Nanobody substitutions against urease accessory protein UreE

The target was urease accessory protein UreE from Alphaproteobacteria, possibly a single domain of it: MTRKATQIIKAAEVSTAAAFKLTLDAQDRHIRRKRVQLNDGSSVMVDLEKPVQLSDGDCLVLDTGQLVEIQAAHEDLLEITAASPRALVALAWHIGNRHLEAQIEEKRILIRPDHVIAHMLEHQGAVVREVRETFAPENGAYHHEIGYEHGYSLTETSGHGHSHSHLHGHAPDRPHDDSDDD

The starting binder was this nanobody, numbered sequentially along its chain: DVQLVESGGGLVQAGGSLRVSCAASGRTSGLLATGWFRQAPGKEREFVAAITSILGRKYYADSVKGRFTISRDSAKNTVYLQMNSLKPEDTAVYYCAAVQPSTYYPYGDPNAYNYWGQGTQVTVSS

Predicted structure:
């Protein structure tokens, strides 16, 4: 029976089969200190020195030496496509300008569901489809780590009403001690 | 798997209203859309309406726009089709259908739907 994980191994460095699995969506894969329930129902306290964004296939190292494999959950997402590669790049610009998390692929973009954003993108020529897939959003030039630590996961857009200007000012070169009210 | 059960069909006079229901059971998480199709005797099955699971977008065949309303009660795993201003040409067996996850599905194509109910008869008298 394991109790605590204080280390991770990146997927590329894993050499031993994991004894346990933990399925998490992209939001929940951003962890520093959290009690999690493994797929078998057992509990583990994750206690990392710094916040980490866990990817599919990364492993937590338990105090027993056993591994817990992180599996990316399938999530409800919007798939954004466009009539041309240049149009898709323009859509990526609009998504980034609104500080939305996005998975950027050569021929499509994935975002979390948002009715207002879907309509905005369609007005700009996007084709928007609903899909259920794993989500691996891009890390921006600045990480948004502090937002996740408040238990106020960065939800779709309408989280606090004065939205994108605050996110834009959240530079990673200065620790930001914000609460969810900002 | 997923089981779909329609109910609420019946006989109604032209100009009247009827609501049919589609209750889903089993592994219903991850369904991307639920739709209604209908088939009159001697005709091909035709699209009526669909509702998407994530954004709740509603799509209607032109023949029913403004008269029919699709809606969803997620707590009951049930999709409804409210049919108003019914006409004799609405007489058909109404089928509920659902789509499992894929990267694309055309809502009006019956071949895109993985699960089907047994159907409920709607008869509109003159």
């Amino acid at each position: 029976m394991t109790r605590k994980a204080t280390q991770i191994i990146k997927a590329a460095e894993v050499s031993t089969a994991a004894a346990f699995k933990l399925t998490l969506d992209a939001q929940d894969r951003h962890i520093r200190r959290k009690r999690v329930q493994l797929n078998d129902g057992s509990s583990v306290m994750v206690d990392l020195e710094k916040p980490v964004q866990l990817s599919d296939g990364d492993c937590l190292v338990l105090d027993t030496g056993q591994l817990v494999e992180i599996q990316a959950a399938h999530e409800d997402l919007l798939e954004i496509t466009a009539a041309s590669p240049r149009a898709l790049v323009a859509l990526a610009w609009h998504i980034g300008n609104r500080h939305l998390e996005a998975q950027i692929e050569e021929k499509r973009i994935l975002i979390r569901p948002d009715h207002v954003i879907a309509h905005m993108l369609e007005h700009q020529g996007a084709v928007v489809r609903e899909v259920r897939e794993t989500f691996a959003p891009e890390n921006g030039a600045y990480h948004h780590e502090i937002g996740y630590e408040h238990g106020y996961s960065l939800t779709e857009t309408s989280g606090h009403g004065h939205s994108h200007s605050h996110l834009h000012g959240h530079a990673p070169d200065r620790p930001h001690d914000d609460s969810d009210d900002d | 798997d997923v089981q779909l059960v329609e109910s609420g069909g019946g006989l109604v006079q032209a100009g009247g209203s009827l609501r049919v229901s589609c209750a889903a059971s089993g592994r219903t998480s991850g369904l991307l859309a639920t739709g209604w199709f209908r088939q009159a005797p001697g005709k091909e099955r035709e699209f009526v309406a669909a509702i998407t699971s994530i954004l709740g977008r509603k799509y209607y065949a032109d023949s029913v726009k403004g008269r029919f309303t699709i809606s969803r009660d997620s707590a009951k795993n049930t999709v409804y089709l409210q049919m108003n201003s019914l006409k004799p040409e609405d007489t058909a067996v109404y089928y509920c259908a659902a789509v499992q996850p894929s990267t694309y599905y055309p809502y009006g194509d019956p071949n895109a739907y993985n699960y089907w109910g047994q159907g409920t008869q709607v008869t509109v008298s003159s």

All structures and changes in binding described here were predicted, not measured.

Modeling suggested that, upon Ile54His in CDR2, the binder lost much of its affinity for the target. Ile54 had rested against the target's Asp76, Pro113 and Glu130, with its backbone hydrogen-bonded to Glu130. The variant could not be placed reliably, so its contacts were unknown. A flat, polar ring probably fitted poorly where a branched aliphatic side chain had sat. The starting design remained the running best.

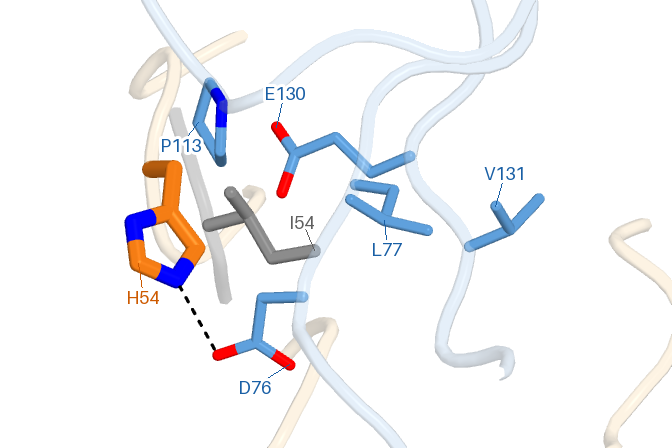
Ile54His near the target's Asp76, Pro113 and Glu130, with the old side chain gray, the new one orange and target residues blue. In every panel, a dashed line is a polar contact in that particular model; the text goes by what most predictions agree on, which may be fewer bonds.

The effect of Gly30Trp, Ile54His and Tyr104Glu on binding was predicted to be strongly detrimental. Gly30 in CDR1 had only grazed the target's Arg132, while Tyr104 in CDR3 had leaned on its Arg129. Glutamate might have paired with that arginine, but no dependable pose emerged. Since His54 alone had caused a large predicted loss, the other two substitutions could not be judged.

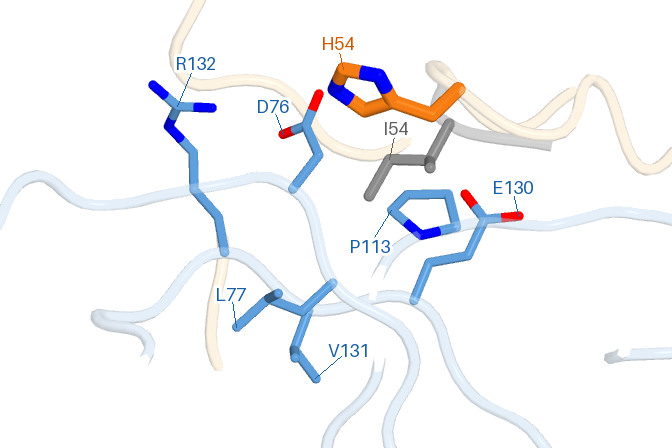
Ile54His overlaid on the earlier pose, beside the target's Asp76, Pro113, Glu130 and Arg132.

Gly30Lys, Leu32Arg and Ser53Arg together appeared detrimental to binding in the model. The binder shifted, and Lys30 found no lasting partner. Leu32 in CDR1 had packed against the target's Val131, whereas Arg32 only brushed Val131 and Glu130. Arg53 in CDR2 replaced a faint touch on the target's Glu130 with a salt bridge to Asp76, but lay near the positive Arg132. Lost hydrophobic packing and charge repulsion may have outweighed the new bridge.

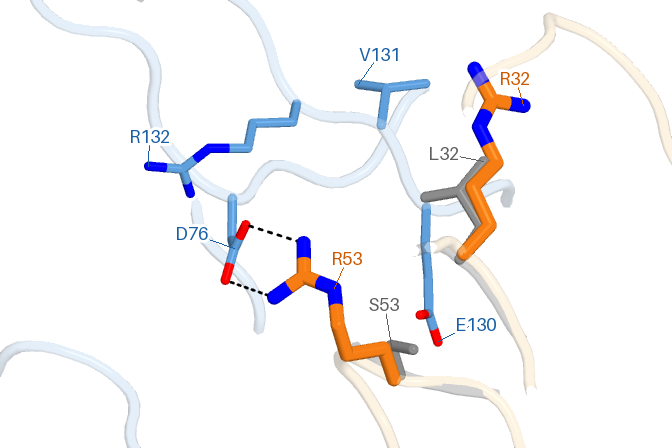
Leu32Arg and Ser53Arg near the target's Asp76, Glu130, Val131 and Arg132, with the old binder overlaid on the new pose.

As far as binding the target went, the combination of Leu55Arg, Gly56Leu and Thr103Asn was predicted to be highly detrimental. Leu55 in CDR2 had nestled against the target's Leu78, His115 and Glu130, its backbone bonding to Glu130. Gly56 and Thr103 had merely skimmed the target's Glu130 and Arg129, respectively. The variant had no trustworthy pose. Putting a long, charged side chain into the partly hydrophobic site of Leu55 was a plausible cause, though not an isolated one.

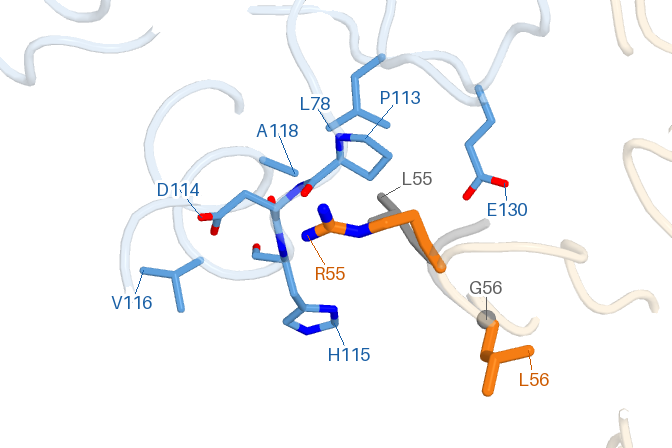
Leu55Arg and Gly56Leu overlaid on the earlier pose, near the target's Leu78, His115, Ala118 and Glu130.

Following Ile54Thr, Arg57Gln, Ser102Thr and Tyr104Phe, the binder was expected to bind far more weakly. Its position on the target became uncertain. Threonine kept the branching of Ile54 but was smaller and polar, and glutamine lacked the charge with which Arg57 in CDR2 had paired with Glu122 on a target helix. These seemed likelier causes than the conservative CDR3 changes, since Ser102 had no regular contact and Phe104 kept an aromatic ring.

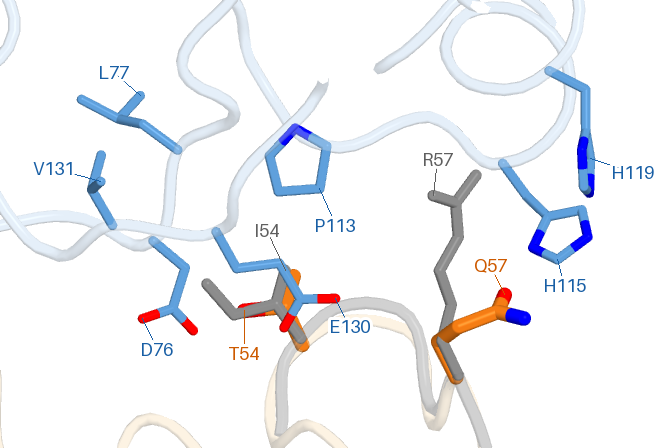
Ile54Thr and Arg57Gln overlaid on the earlier pose, near the target's Asp76, Pro113, His115 and Glu130.

Modeling suggested that, upon Leu32Asp, Thr52Lys, Leu55Arg and Thr103Tyr, the binder suffered a large loss of affinity. Thr52 in CDR2 had both packed against and hydrogen-bonded to the target's Glu130. Lysine complemented that residue's charge but may have been too long for so close a contact. Both interface leucines also became charged, and with no credible pose the causes could not be separated.

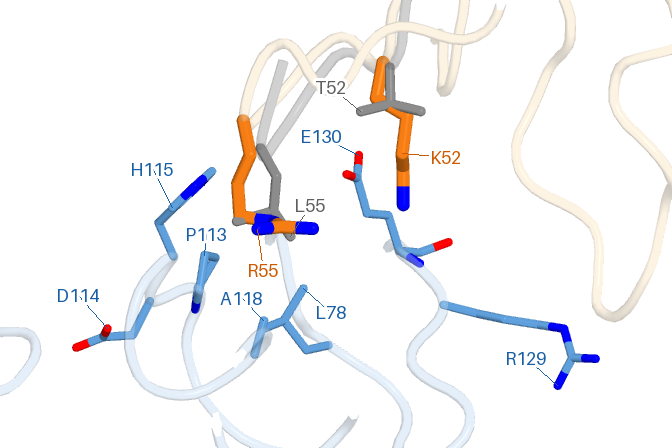
Leu55Arg and Thr52Lys overlaid on the earlier pose, near the target's Leu78, His115 and Glu130.

The effect of Leu32Phe on binding was computed to be severely detrimental. The binder no longer settled reliably on the target. Because phenylalanine is also hydrophobic, this single substitution suggested that the spot against the target's Val131 depended on shape as well, and that a rigid ring was too bulky for it.

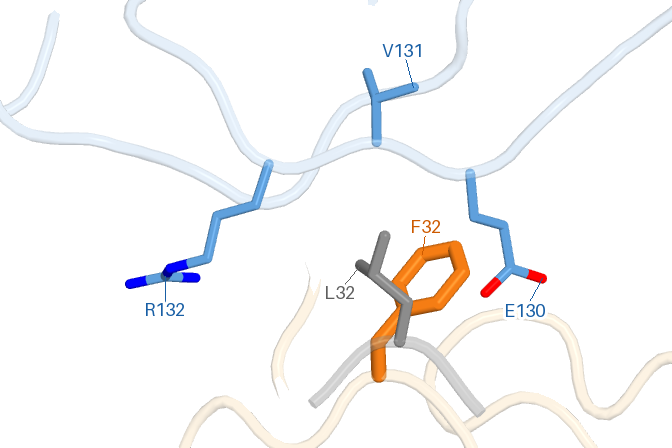
Leu32Phe beside the target's Glu130, Val131 and Arg132.

Thr52Ala, Ile54Val, Thr103Asp and Tyr104Lys together appeared very detrimental to predicted binding. Ala52 lacked the hydroxyl for bonding to the target's Glu130, Val54 offered less packing surface, and Lys104 put a positive charge where tyrosine had met the target's Arg129. Any of these could have contributed, and the pose was too uncertain to tell. The starting design was still the running best.

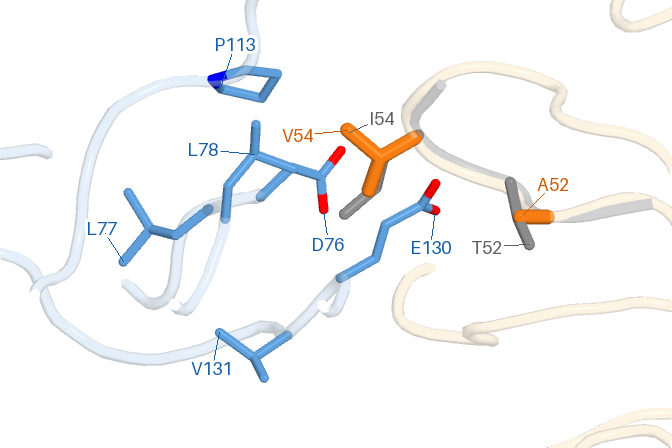
Ile54Val and Thr52Ala overlaid on the earlier pose, near the target's Asp76, Pro113 and Glu130.

As far as binding the target went, the combination of Ser29Pro, Ser53Lys, Thr103Ile and Tyr104Leu was predicted to be beneficial. In a shifted pose, Lys53 packed against the target's Asp76, formed a salt bridge with it and bonded through its own backbone to Glu130, although it lay near Arg132. The backbone of Ile103 bonded to the target's Arg129, which Leu104 touched more lightly than tyrosine had. Pro29 in CDR1 came just within reach of the target's Asp76 and Arg132, and Leu32 added packing on Arg132.

Arg53 had made a similar bridge in a variant that fared worse, so the bridge alone did not guarantee a gain, and no single substitution could be credited. All four were carried forward as the running best.

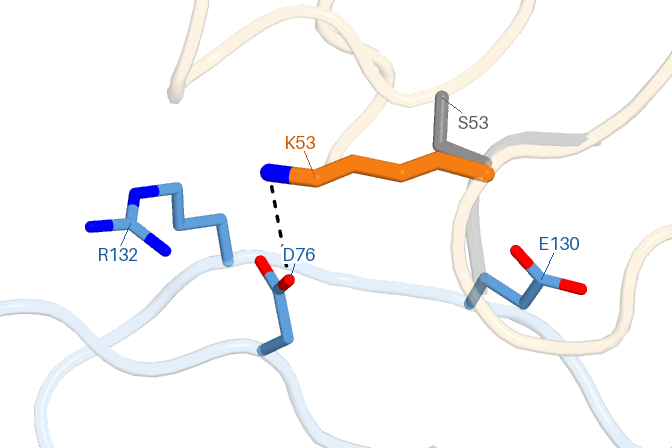
Ser53Lys near the target's Asp76, Glu130 and Arg132, with the old binder overlaid on the new pose.

Following Leu32Ile, Ile54Leu and Leu55Ala, the binder was predicted to bind much more weakly. No convincing pose was found. In the running best, Leu55 also reached the target's Ala118 and made a backbone hydrogen bond to His115, and alanine would have left much of that site empty. The other two substitutions kept their size but moved a branch point, which may also have disturbed the fit.

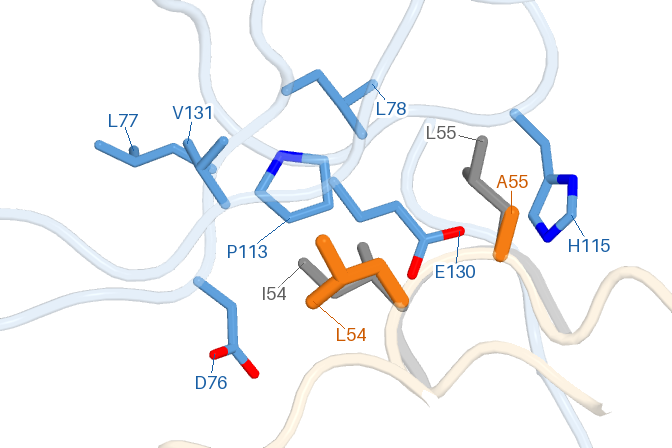
Ile54Leu and Leu55Ala overlaid on the earlier pose, near the target's Asp76, Leu78, Pro113, His115 and Glu130.

Modeling suggested that, upon Thr52Ala alone, the binder's affinity fell sharply. Its placement also became unreliable. Alanine removed the hydroxyl and methyl groups with which threonine could bond to and pack on the target's Glu130. This small polar contact therefore seemed to be an anchor, and its loss could have been enough to explain the earlier variant containing Ala52.

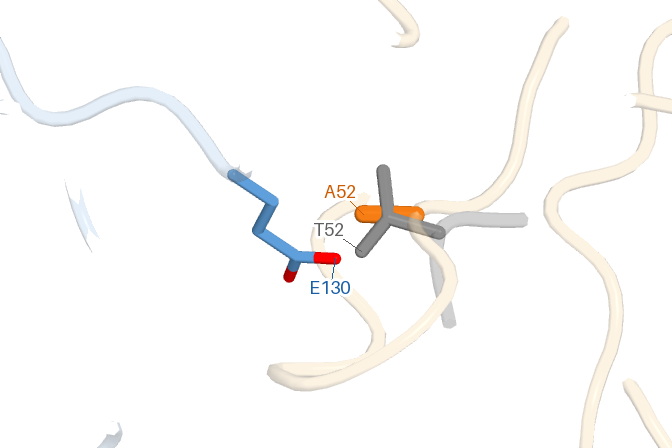
Thr52Ala beside the target's Glu130.

The effect of Pro29Trp, Gly30Asp, Leu32Phe and Thr52His on binding was predicted to be strongly detrimental. The variant had no well-defined pose. It repeated Phe32, already unfavorable by itself in the starting design, and put a ring in place of the threonine at the target's Glu130. Little could be learned about Trp29, or about whether Asp30 might pair with the target's Arg132.

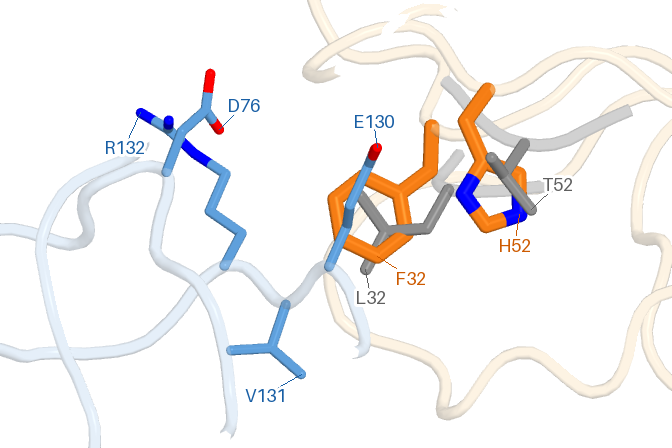
Leu32Phe and Thr52His near the target's Asp76, Glu130, Val131 and Arg132.

Ile54Ala appeared detrimental to binding in the model. Ala54 still packed against the target's Pro113 and Glu130 and kept the backbone hydrogen bond, but no longer reached Asp76. A new bond from the backbone of Pro29 to the target's Arg132 did not make up the difference. Set beside the larger predicted loss with histidine, this suggested that the site tolerated underfilling better than a polar ring. Ile54 was retained.

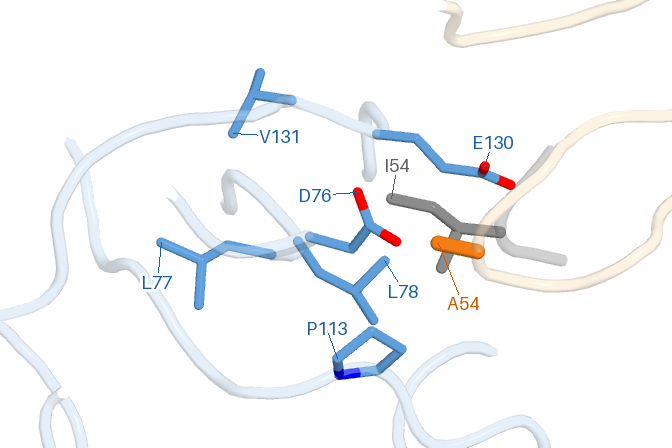
Ile54Ala near the target's Asp76, Pro113 and Glu130.

As far as binding the target went, the CDR3 combination of Pro101Ala, Ser102Asp and Pro106Ser was computed to be beneficial. Positions 101 and 106 had no stable target contact before or after. Ser102 had grazed the target's Arg129 and Glu133, whereas in the shifted pose Asp102 made a backbone-to-backbone hydrogen bond with Arg132. Leu104 made the same kind of bond with the target's Glu130, and Ile103 packed on Arg129 and Val131, while Leu32 lost its packing on Arg132. Removing the prolines may have let CDR3 lie along this target strand, although their effect was not separated from that of Asp102. This variant became the running best.

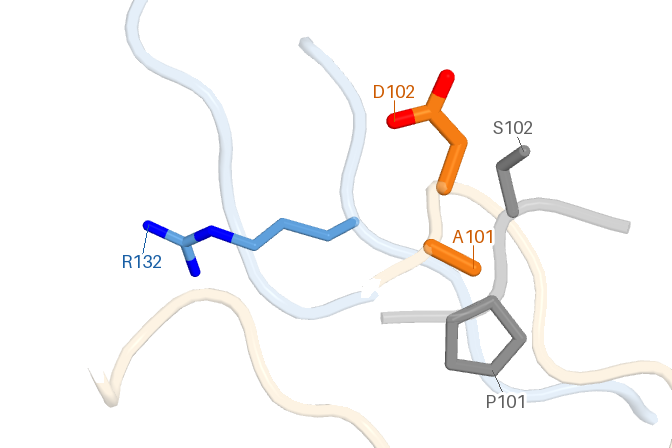
Ser102Asp and Pro101Ala with the target's Arg132, the old binder overlaid on the new pose.

Following Arg57Leu, Gly108Asn and Asp109Lys, the binder was expected to bind far more weakly. It adopted a different pose, in which Leu57 had no persistent contact and the salt bridge from Arg57 to the target's Glu122 was gone. In CDR3, previously unengaged at these positions, Asn108 brushed Glu122, while Lys109 packed on it, formed a salt bridge with it and bonded to the target backbone at Glu122 and Ala126. Reaching the same glutamate from another loop apparently did not compensate for leaving the earlier arrangement.

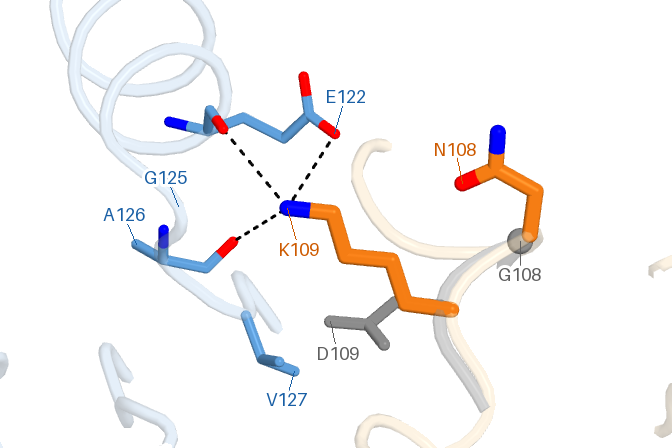
Asp109Lys and Gly108Asn near the target's Glu122 and Ala126, with the old binder overlaid on the new pose.

Modeling suggested that, upon Gln100Thr in CDR3, the binder gained affinity for the target. Neither residue held a contact with the target, but the pose shifted. Arg57 gained a hydrogen bond to the target backbone at Val128. Asp102 exchanged its backbone bond with Arg132 for packing on Arg129 and a bond to the backbone of Glu130, while Ile103 lost its packing on Arg129 and Val131. The benefit was presumably indirect, perhaps through the shape of CDR3, as this mixed trade of contacts did not clearly explain it. Thr100 joined the running best.

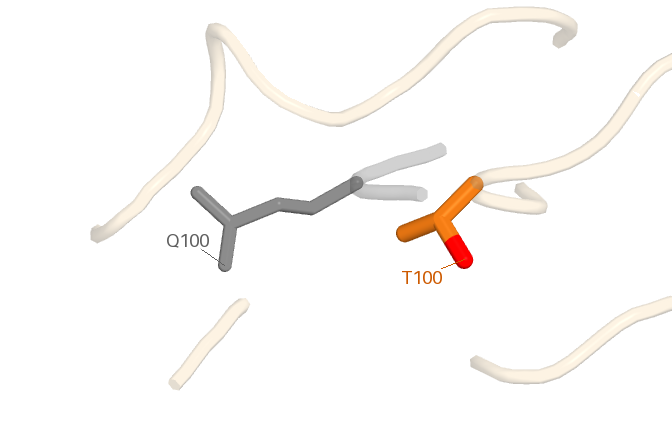
Gln100Thr, with no target residue close enough to be drawn.

The effect of Gly30Ser, Lys58Thr and Asp102Ser on binding was predicted to be severely detrimental. Ser30 packed on the target's Arg132, and position 58 in CDR2 stayed out of steady contact. Ser102 only skimmed the target's Glu130 and Val131, losing the aspartate's packing on Arg129 and its bond to the Glu130 backbone. The hydrogen bonds then linking Pro29 to the target's Arg132 and Arg57 to its Val128 also disappeared. Losing an acidic side chain beside Arg129 was a plausible cause, but was not tested alone.

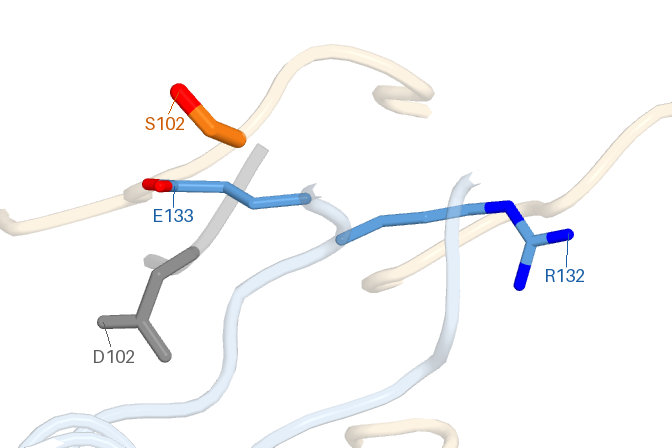
Asp102Ser near the target's Arg132 and Glu133, with the old binder overlaid on the new pose.

The best design overall carried Ser29Pro, Ser53Lys, Gln100Thr, Pro101Ala, Ser102Asp, Thr103Ile, Tyr104Leu and Pro106Ser. It was predicted to bind far better than the starting design, with a confidently modeled interface.

Its sequence was: DVQLVESGGGLVQAGGSLRVSCAASGRTPGLLATGWFRQAPGKEREFVAAITKILGRKYYADSVKGRFTISRDSAKNTVYLQMNSLKPEDTAVYYCAAVTADILYSYGDPNAYNYWGQGTQVTVSS

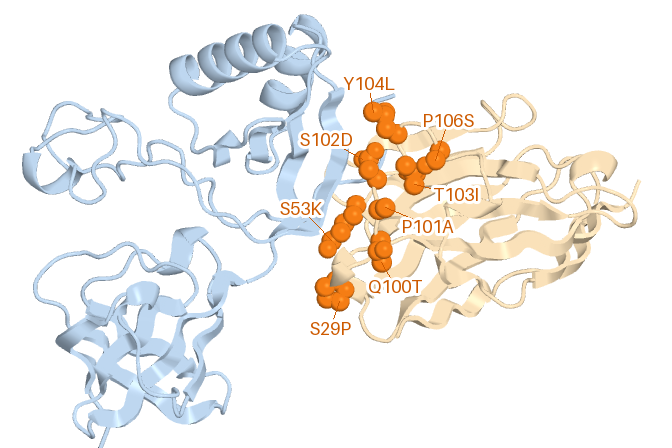
The whole final complex, with the target pale blue, the binder pale orange and side chains that differ from the start shown as orange spheres.

The predictions favored a binder that gripped the target strand from Val127 to Arg132, centered on Glu130. CDR2 carried most of that interface, with a small hydroxyl-bearing Thr52 at Glu130, a branched Ile54 against Asp76 and Pro113, and an aliphatic Leu55 against Leu78, His115 and Ala118. On either side, the positive Lys53 and Arg57 paired with the target's Asp76 and Glu122. In CDR1, Leu32 covered the target's Val131 and the backbone of Pro29 bonded to Arg132. In CDR3, the acidic Asp102 lay against the target's Arg129 and Tyr105 packed on Val127, with Thr100 helping indirectly.

Single substitutions gave the firmest evidence for Leu32, Thr52, Ile54 and Thr100, while support for the rest came from combinations or contacts alone. The predictions argued against an aromatic ring at binder position 32 or 54 and against alanine at 52 or 54. More tentatively, they disfavored charged replacements for Leu32 or Leu55, shortening Leu55, and removing the charge of Arg57 or Asp102. They favored keeping that core intact and varying the residues around it, especially in CDR3.